Sequence changes in a minibinder against ribosome silencing factor

A tryptophan on a β-strand, with helices and loops around it, marks the site considered here on bacterial ribosome silencing factor. The binder is a 72-residue helical miniprotein. Every structure and binding effect below is inferred by computation, and none is measured.

Target sequence: MEEKILKEIISEMERLKLYNILQYYSKGHSIIADYFIVSTAESLMQIEAARNKLIELMEKYFLYLKNPLEEWHDGWCLMDFGNIIVHVFLEEVRNFYNLESLFEGAGFELLTNTNKT

Starting binder: NEEKEIEKEIEKLEKKAEEWAEKIVKKIEKALKKAKNPEEYEEVMSQLRKLFRFLFRWIILYFMARIRRRLQ

Predicted starting complex, target first:
């Protein structure tokens, strides 16, 4: 079931023209979540659109945002769906923080990379 | 011993998070030394505020995960 949900998240992100979508699996070693998704948007408006659409998508599976009142700022949006954490960045913000290096250094498994076909 | 293995993995994640944060702080320190005017200075401070907001959220996620584990 999570596999289907994760595929739908990535498909919706691609439909919204988000790019460089990476999905990490923590292998049950992180108590925070099993899945972390990182993606890039071209504009602040795309980030807000993605946030709204992903909230709508996840509600269909009764997966509600755990941080619904948390505002995002300055080109970095974090959506906490409990076992699935989604990040949407502006490109320059993503490159600055390089959150991928944290996940890879911690031993998370890269399951999806939309740049590699 | 499952509980000990989980604590070991938590410590590993915390160490990697520290290393990651140190890299960001070094980038911010470099940028701060280069800032020559109020606009450049504000841009550096904006990056610092973003880092702080993320670290604060990470701490919240960590404590919530620990609470959820106790309820199992």
């Amino acid at each position: 079931m999570e596999e289907k949900i994760l595929k739908e998240i990535i498909s919706e992100m691609e439909r919204l023209k988000l790019y460089n979508i990476l999905q990490y699996y923590s292998k049950g070693h992180s108590i925070i979540a099993d899945y972390f998704i990182v993606s890039t948007a071209e504009s602040l408006m795309q980030i807000e659109a993605a946030r709204n659409k992903l909230i709508e998508l996840m509600e269909k599976y009764f997966l509600y945002l755990k941080n619904p009142l948390e505002e995002w700022h300055d080109g970095w949006c974090l959506m906490d769906f409990g076992n699935i954490i989604v990040h949407v960045f502006l490109e320059e913000v993503r490159n600055f923080y390089n959150l991928e290096s944290l996940f890879e250094g911690a031993g998370f498994e890269l399951l999806t990379n939309t740049n590699k076909t | 011993n499952e509980e000990k293995e989980i604590e070991k993995e938590i410590e590993k994640l915390e160490k990697k998070a520290e290393e990651w944060a140190e890299k960001i702080v070094k980038k911010i320190e470099k940028a701060l030394k280069k800032a020559k005017n109020p606009e450049e200075y504000e841009e550096v401070m904006s990056q610092l505020r973003k880092l702080f907001r993320f670290l604060f959220r990470w701490i919240i996620l960590y404590f919530m995960a620990r609470i959820r584990r106790r309820l199992q």

Each mutant is made from the parent sequence, meaning the best design so far, and all changes are in the binder. The starting design has no reliable modelled position on the target.

Lys50Ile, Phe52Arg and Phe54Met together are predicted to be neutral. All three lie in the binder's second helix. The mutant is as hard to place as the start, so there are no contacts to compare, and the parent sequence stays.

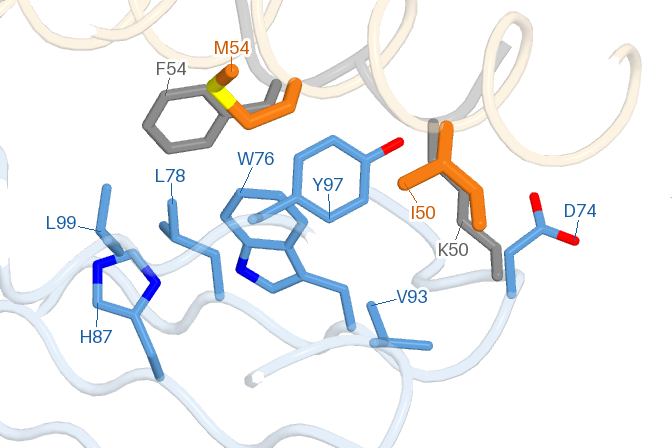
Lys50Ile and Phe54Met, with old side chains in gray, new ones in orange and target residues, including Trp76, Leu78 and Tyr97, in blue. Dashes in these pictures mark polar contacts in a single prediction; the text follows the consensus of the predictions, so the two can differ.

The mutant with Ala17Leu, Trp20Asn and Ala65Val underperforms in silico. It also lacks a dependable placement, so contacts cannot explain the loss. Asparagine's low helix propensity may unsettle the first helix, but that change is not tested alone.

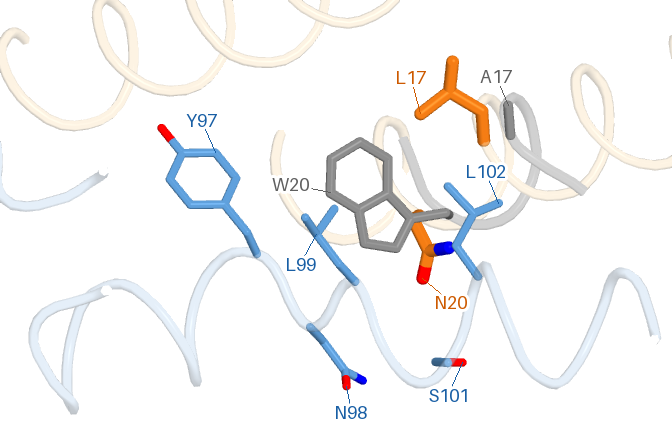
Trp20Asn and Ala17Leu, shown with target Tyr97, Asn98, Leu99 and Leu102.

Lys50Ser with Trp58Phe gives a far better predicted binder. A defined complex now appears, with the second helix setting Ser50 against target Tyr97 and Phe58 against target Ile32. Both side chains are smaller than before, which may let the helix lie close to the target, although their contributions cannot be separated. This becomes the parent sequence.

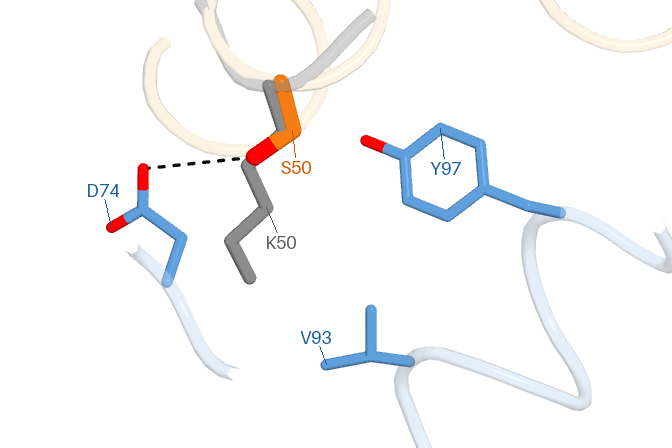
Lys50Ser, shown with target Asp74, Val93 and Tyr97.

Glu9His, Leu13Phe and Leu55Tyr leave the design about level by the score. In the first helix, His9 keeps the glutamate's hydrogen bond and packing with target His29. Phe13 retains target Phe108 and trades Ser30 for Leu102 and Ala106, while position 55 has no lasting contact in either form. Binder Ala17 gains target Leu102, but binder Trp20 loses its hydrogen bond to the backbone of target Asn98. These shifts may cancel, and the changes are not kept.

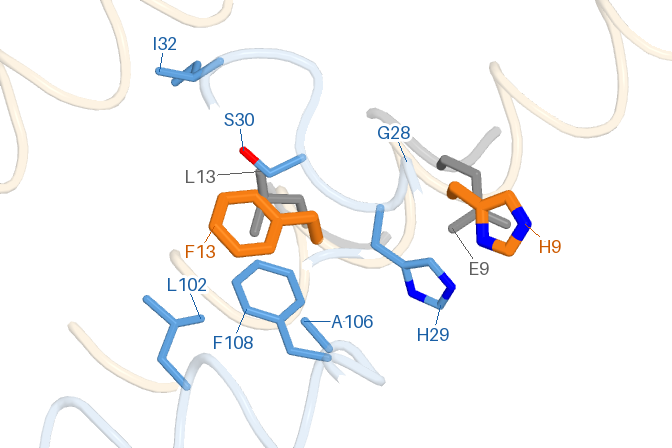
Leu13Phe and Glu9His, shown with target His29, Leu102, Ala106 and Phe108.

Gln47Lys is predicted to be beneficial. Either residue at this second-helix position rests on target Phe96 and hydrogen bonds through its backbone to target Tyr97. Elsewhere, binder Leu13, Ser50 and Arg53 lose packing with target Ser30, Tyr97 and His73, respectively. The contacts do not explain the gain, though extra positive charge may suit this acidic target. Lys47 joins the parent sequence.

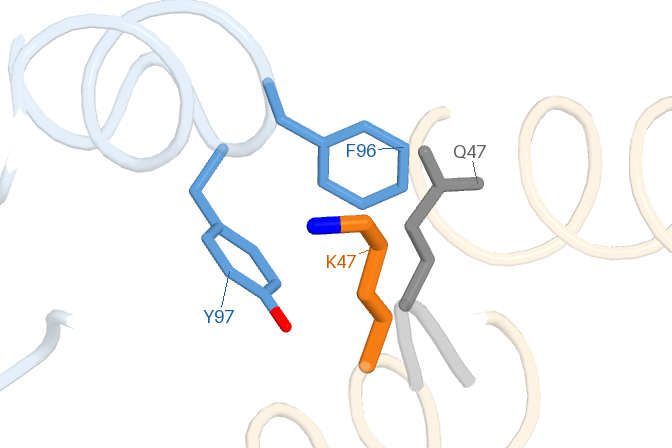
Gln47Lys, shown with target Phe96 and Tyr97.

Leu51His plus Arg57Gln makes a far poorer predicted binder, which can no longer be placed reliably. In the parent sequence, Leu51 only grazes target Tyr97, whereas Arg57 lies against target Asn67 and Leu78 and forms salt bridges with Glu70 and Asp80. A shorter, uncharged glutamine cannot replace those bridges, which is a likely cause, though His51 may share the blame.

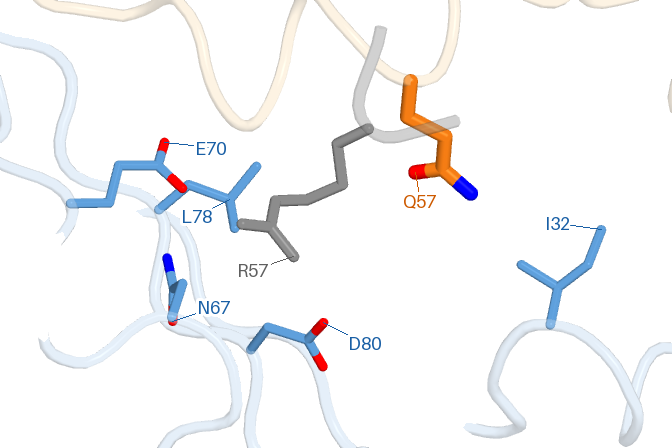
Arg57Gln, with the mutant overlaid on the parent sequence's pose, shown with target Asn67, Glu70, Leu78 and Asp80.

Combining Lys12Arg, Arg57Ala and Phe63Glu is predicted to be deleterious. Ala57 keeps none of the arginine's contacts, and position 12 leaves target Ala106, although binder Leu13 regains target Ser30. Position 63 has no stable partner before or after. The missing salt bridges again seem the likeliest explanation.

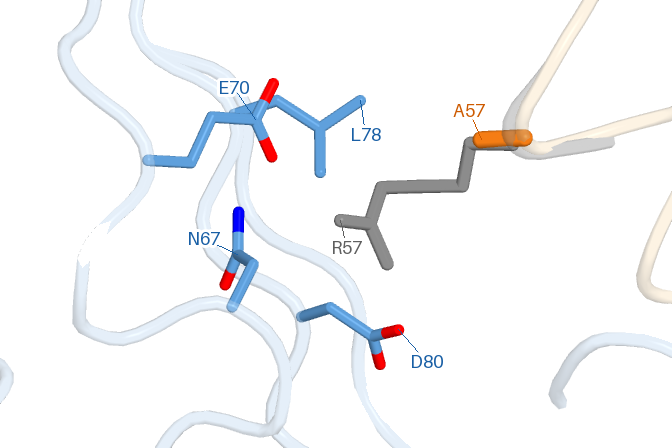
Arg57Ala, shown with target Asn67, Glu70, Leu78 and Asp80.

With Leu13Ile, Ser50Phe and Leu61Met, the mutant is far inferior by the score. Ile13 adds packing with target His29 and Ser30, and Met61 with target Ile85. Phe50 still meets target Trp76 but lacks the serine's hydrogen bond to target Asp74. Binder Ser46 also loses its bond to that aspartate, and binder Phe54 leaves target His87. A bulky ring at position 50 plausibly disturbs its neighbours more than the added packing can repay.

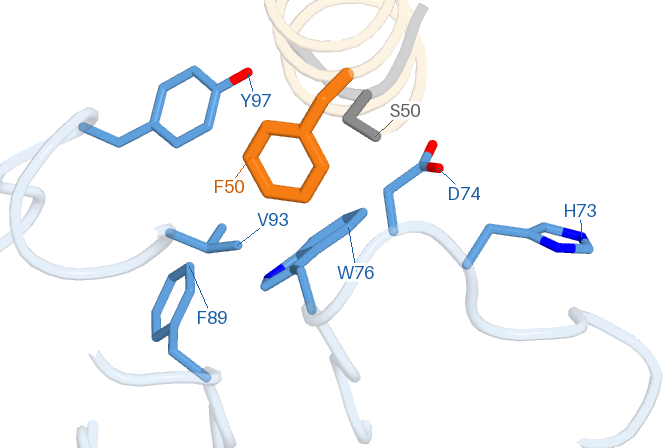
Ser50Phe, shown with target Asp74, Trp76 and Tyr97.

Lys12Arg alone is predicted to be neutral. Arginine preserves the contact with target Ala106 and adds a hydrogen bond to the backbone of target Gly105, perhaps worth little where water competes for it. The change is not kept, but it seems an unlikely cause of the earlier loss alongside Arg57Ala.

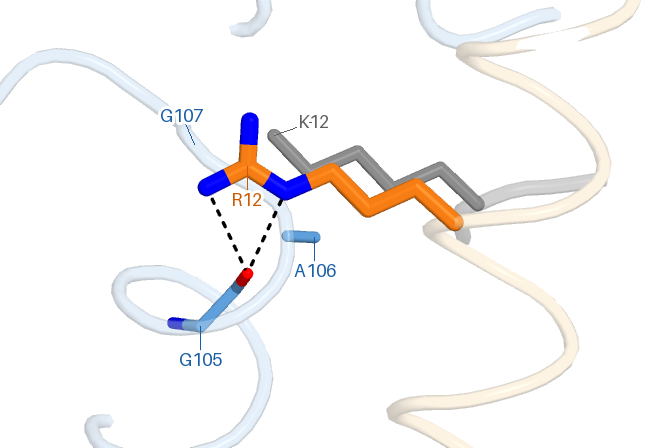
Lys12Arg, shown with target Gly105, Ala106 and Gly107.

The mutant carrying Leu13Trp, Lys16Pro and Arg68Gln roughly matches the parent sequence in silico. Trp13 extends beyond target Phe108 to Ile32, Phe36, Leu102, Phe103 and Ala106. Pro16 keeps the lysine's contacts with target Gly105 and Ala106, and position 68 remains unengaged. Proline's strain on the first helix may offset the broader packing. Nothing is carried forward.

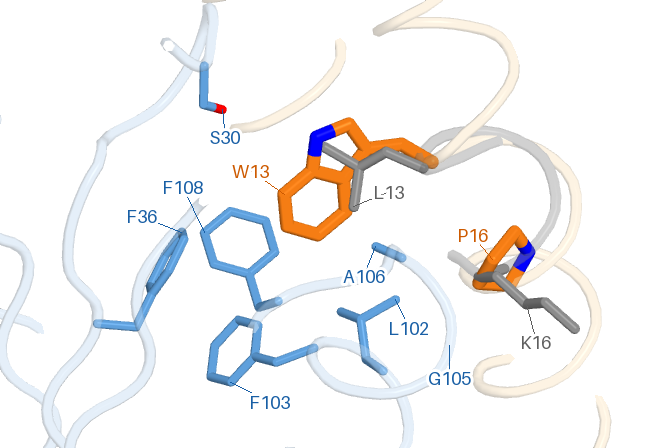
Leu13Trp and Lys16Pro, shown with target Phe36, Leu102, Phe103, Ala106 and Phe108.

Ala17Val makes no clear difference by the score. Valine settles against target Leu102, which alanine hardly reaches. Binder Lys16 moves from target Gly105 and Ala106 to Leu102 and the Glu104 backbone, while binder Lys12 loses target Ala106. This looks like an even exchange, and Ala17 stays.

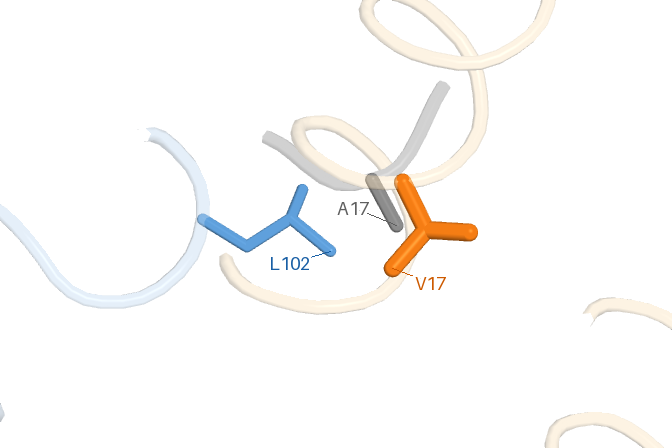
Ala17Val, shown with target Leu102.

Arg53Lys is neutral in silico. Where arginine only brushes target Glu70 and His73, lysine packs and forms a salt bridge with Glu70 and hydrogen bonds to the backbone of target Glu71. Binder Leu13 also picks up target Ile32. The cost of stripping water from charged groups may absorb the benefit, and the parent sequence is unchanged.

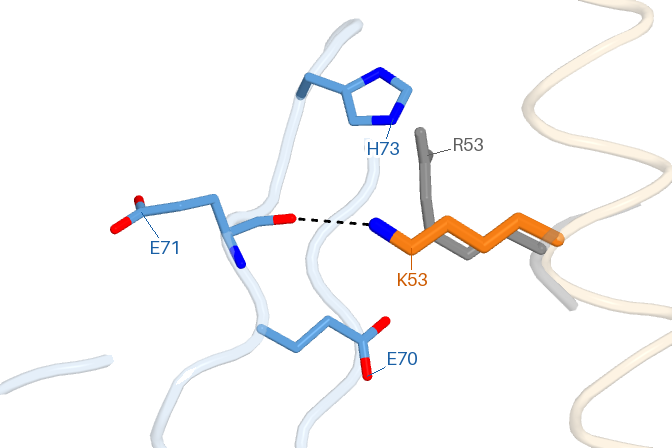
Arg53Lys, shown with target Glu70, Glu71 and His73.

Phe54Met, Arg57Ala and Arg69Leu together are predicted to be strongly deleterious. Phe54 spans target Trp76, Leu78, His87, Leu99 and Leu102, of which methionine keeps only Trp76 and Leu78. Ala57 again loses the salt bridges, and Leu69 gives up a faint touch on target Ile31. A new bridge from binder Arg53 to target Glu70 apparently cannot make up for losing hydrophobic and charged contacts at once.

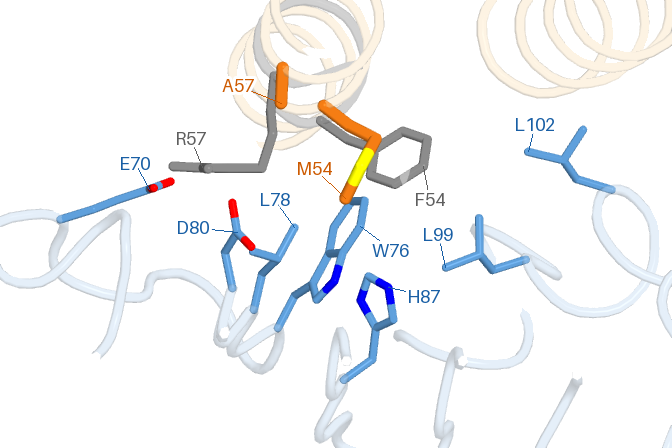
Phe54Met and Arg57Ala, shown with target Glu70, Trp76, Asp80, His87 and Leu99.

A mutant with Glu9Ala, Ile24Val and Ser46Lys outperforms the parent sequence in silico. Ala9 still meets target His29, and Val24 keeps target Tyr97 while releasing Phe96. Lys46 lies against target Asp74 without the serine's hydrogen bond, but binder Arg49 now forms a salt bridge there, and binder Arg53 meets target His73. Removing an acid and adding a base may improve charge complementarity. All three changes are carried forward.

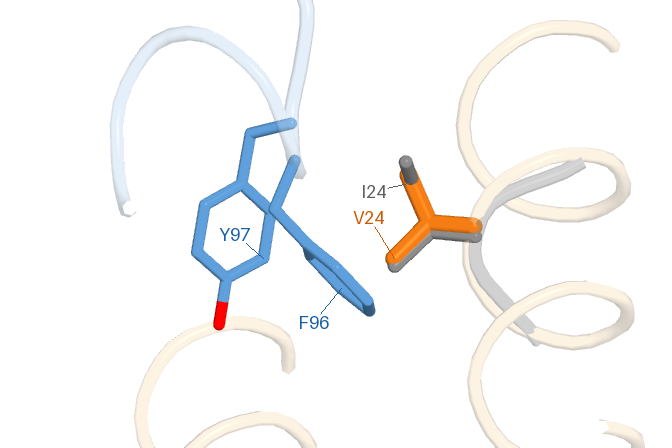
Ile24Val, shown with target Phe96 and Tyr97.

Leu13Phe with Phe54Met yields a poorer predicted binder. Phe13 adds target Ser30, Ile32 and Leu102, while Met54 loses target Leu99 and Leu102. Binder Phe58 gains that same Leu102, and binder Arg53 trades packing on target His73 for a bridge to Glu70. Since Phe13 appeared earlier in a neutral mutant, losing the ring at position 54 is the more probable cause.

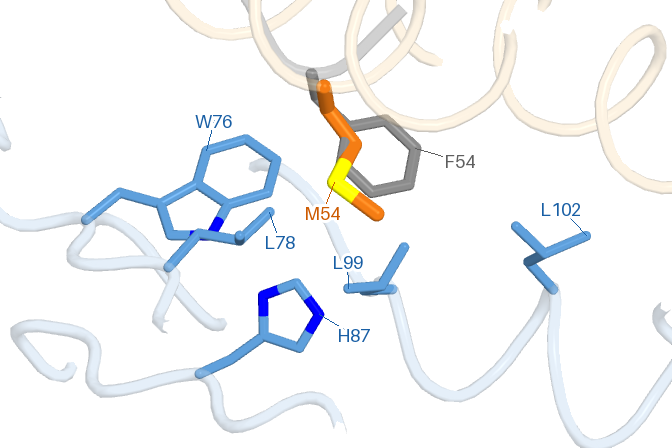
Phe54Met, shown with target Trp76, Leu78, His87, Leu99 and Leu102.

Leu13Asn paired with Arg53Gln underperforms by a wide margin in silico. Asn13 leaves target Phe108, instead touching Ala106 and hydrogen bonding to the His29 backbone. Gln53 keeps a hydrogen bond to target His73 but loses the packing, and binder Lys12 loses target Ala106. A polar amide in a hydrophobic patch and a lost charge beside an acidic loop could both be costly.

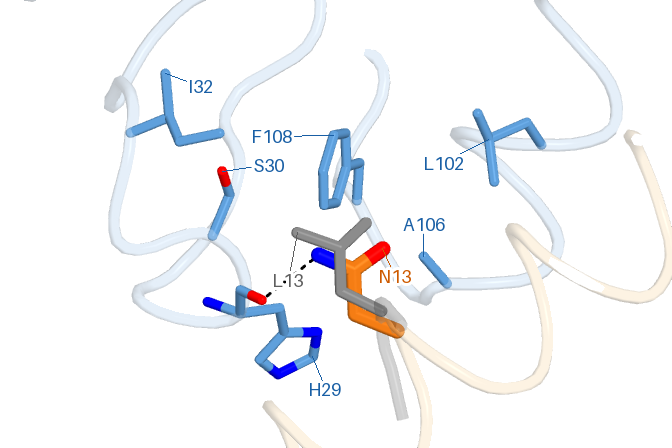
Leu13Asn, shown with target His29, Ala106 and Phe108.

Lys12Arg, Lys16Ala and Arg53Lys together are superior by the score. Arg12 hydrogen bonds to the backbone of target Gly105 and lies along Ala106 and Gly107, while Ala16 preserves the lysine's packing. Lys53 exchanges a hydrogen bond to target His73 for a salt bridge to Glu70 and a bond to the Glu71 backbone. Binder Leu13 gains target Ala106, and binder Lys27 bonds to the backbone of target Asn95. Lys12Arg and Arg53Lys were each neutral in an earlier parent sequence, so the gain may come from Ala16, the combination or the newer background. All three are kept.

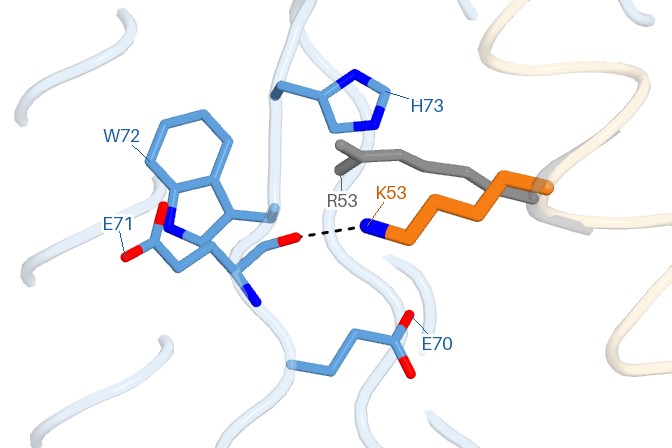
Arg53Lys, shown with target Glu70, Glu71, Trp72 and His73.

This mutant is the best overall, a far better predicted binder than the start, with a confidently modelled interface. It carries Glu9Ala, Lys12Arg, Lys16Ala, Ile24Val, Ser46Lys, Gln47Lys, Lys50Ser, Arg53Lys and Trp58Phe.

Final binder: NEEKEIEKAIERLEKAAEEWAEKVVKKIEKALKKAKNPEEYEEVMKKLRSLFKFLFRFIILYFMARIRRRLQ

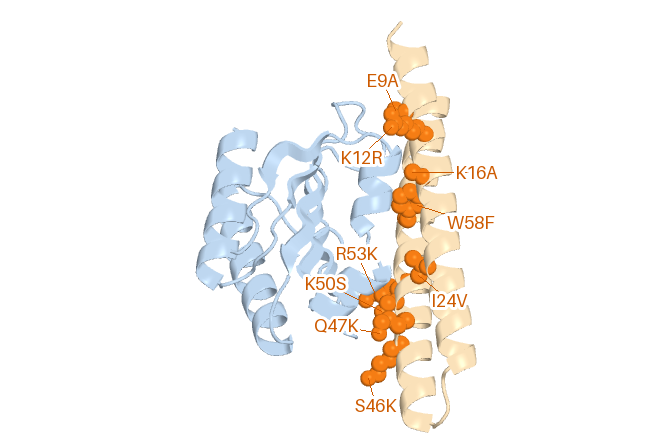
The final complex, with the target in pale blue, the binder in pale orange and side chains that differ from the start as orange spheres.

Against this target, the predictions favor a hydrophobic centre bordered by positive charge. On the binder's second helix, they favor an aromatic Phe54 over target Trp76, Leu78, His87, Leu99 and Leu102, a small Ser50 beside it, and Phe58 against target Ile32. Binder Arg57 pairs with target Glu70 and Asp80, basic residues at 49 and 53 meet target Asp74 and Glu70, and lysine is preferred to glutamine at 47.

On the first helix, Trp20 covers target Tyr97, Leu99 and Leu102, and position 13 appears to need a hydrophobic side chain, with no evident reward for exceeding leucine's size. The predictions argue against removing Arg57, replacing Phe54 with methionine, enlarging position 50, removing the charge at 53, or putting asparagine at 13 or 20. Each of those cautions is inferred from mutants with several changes.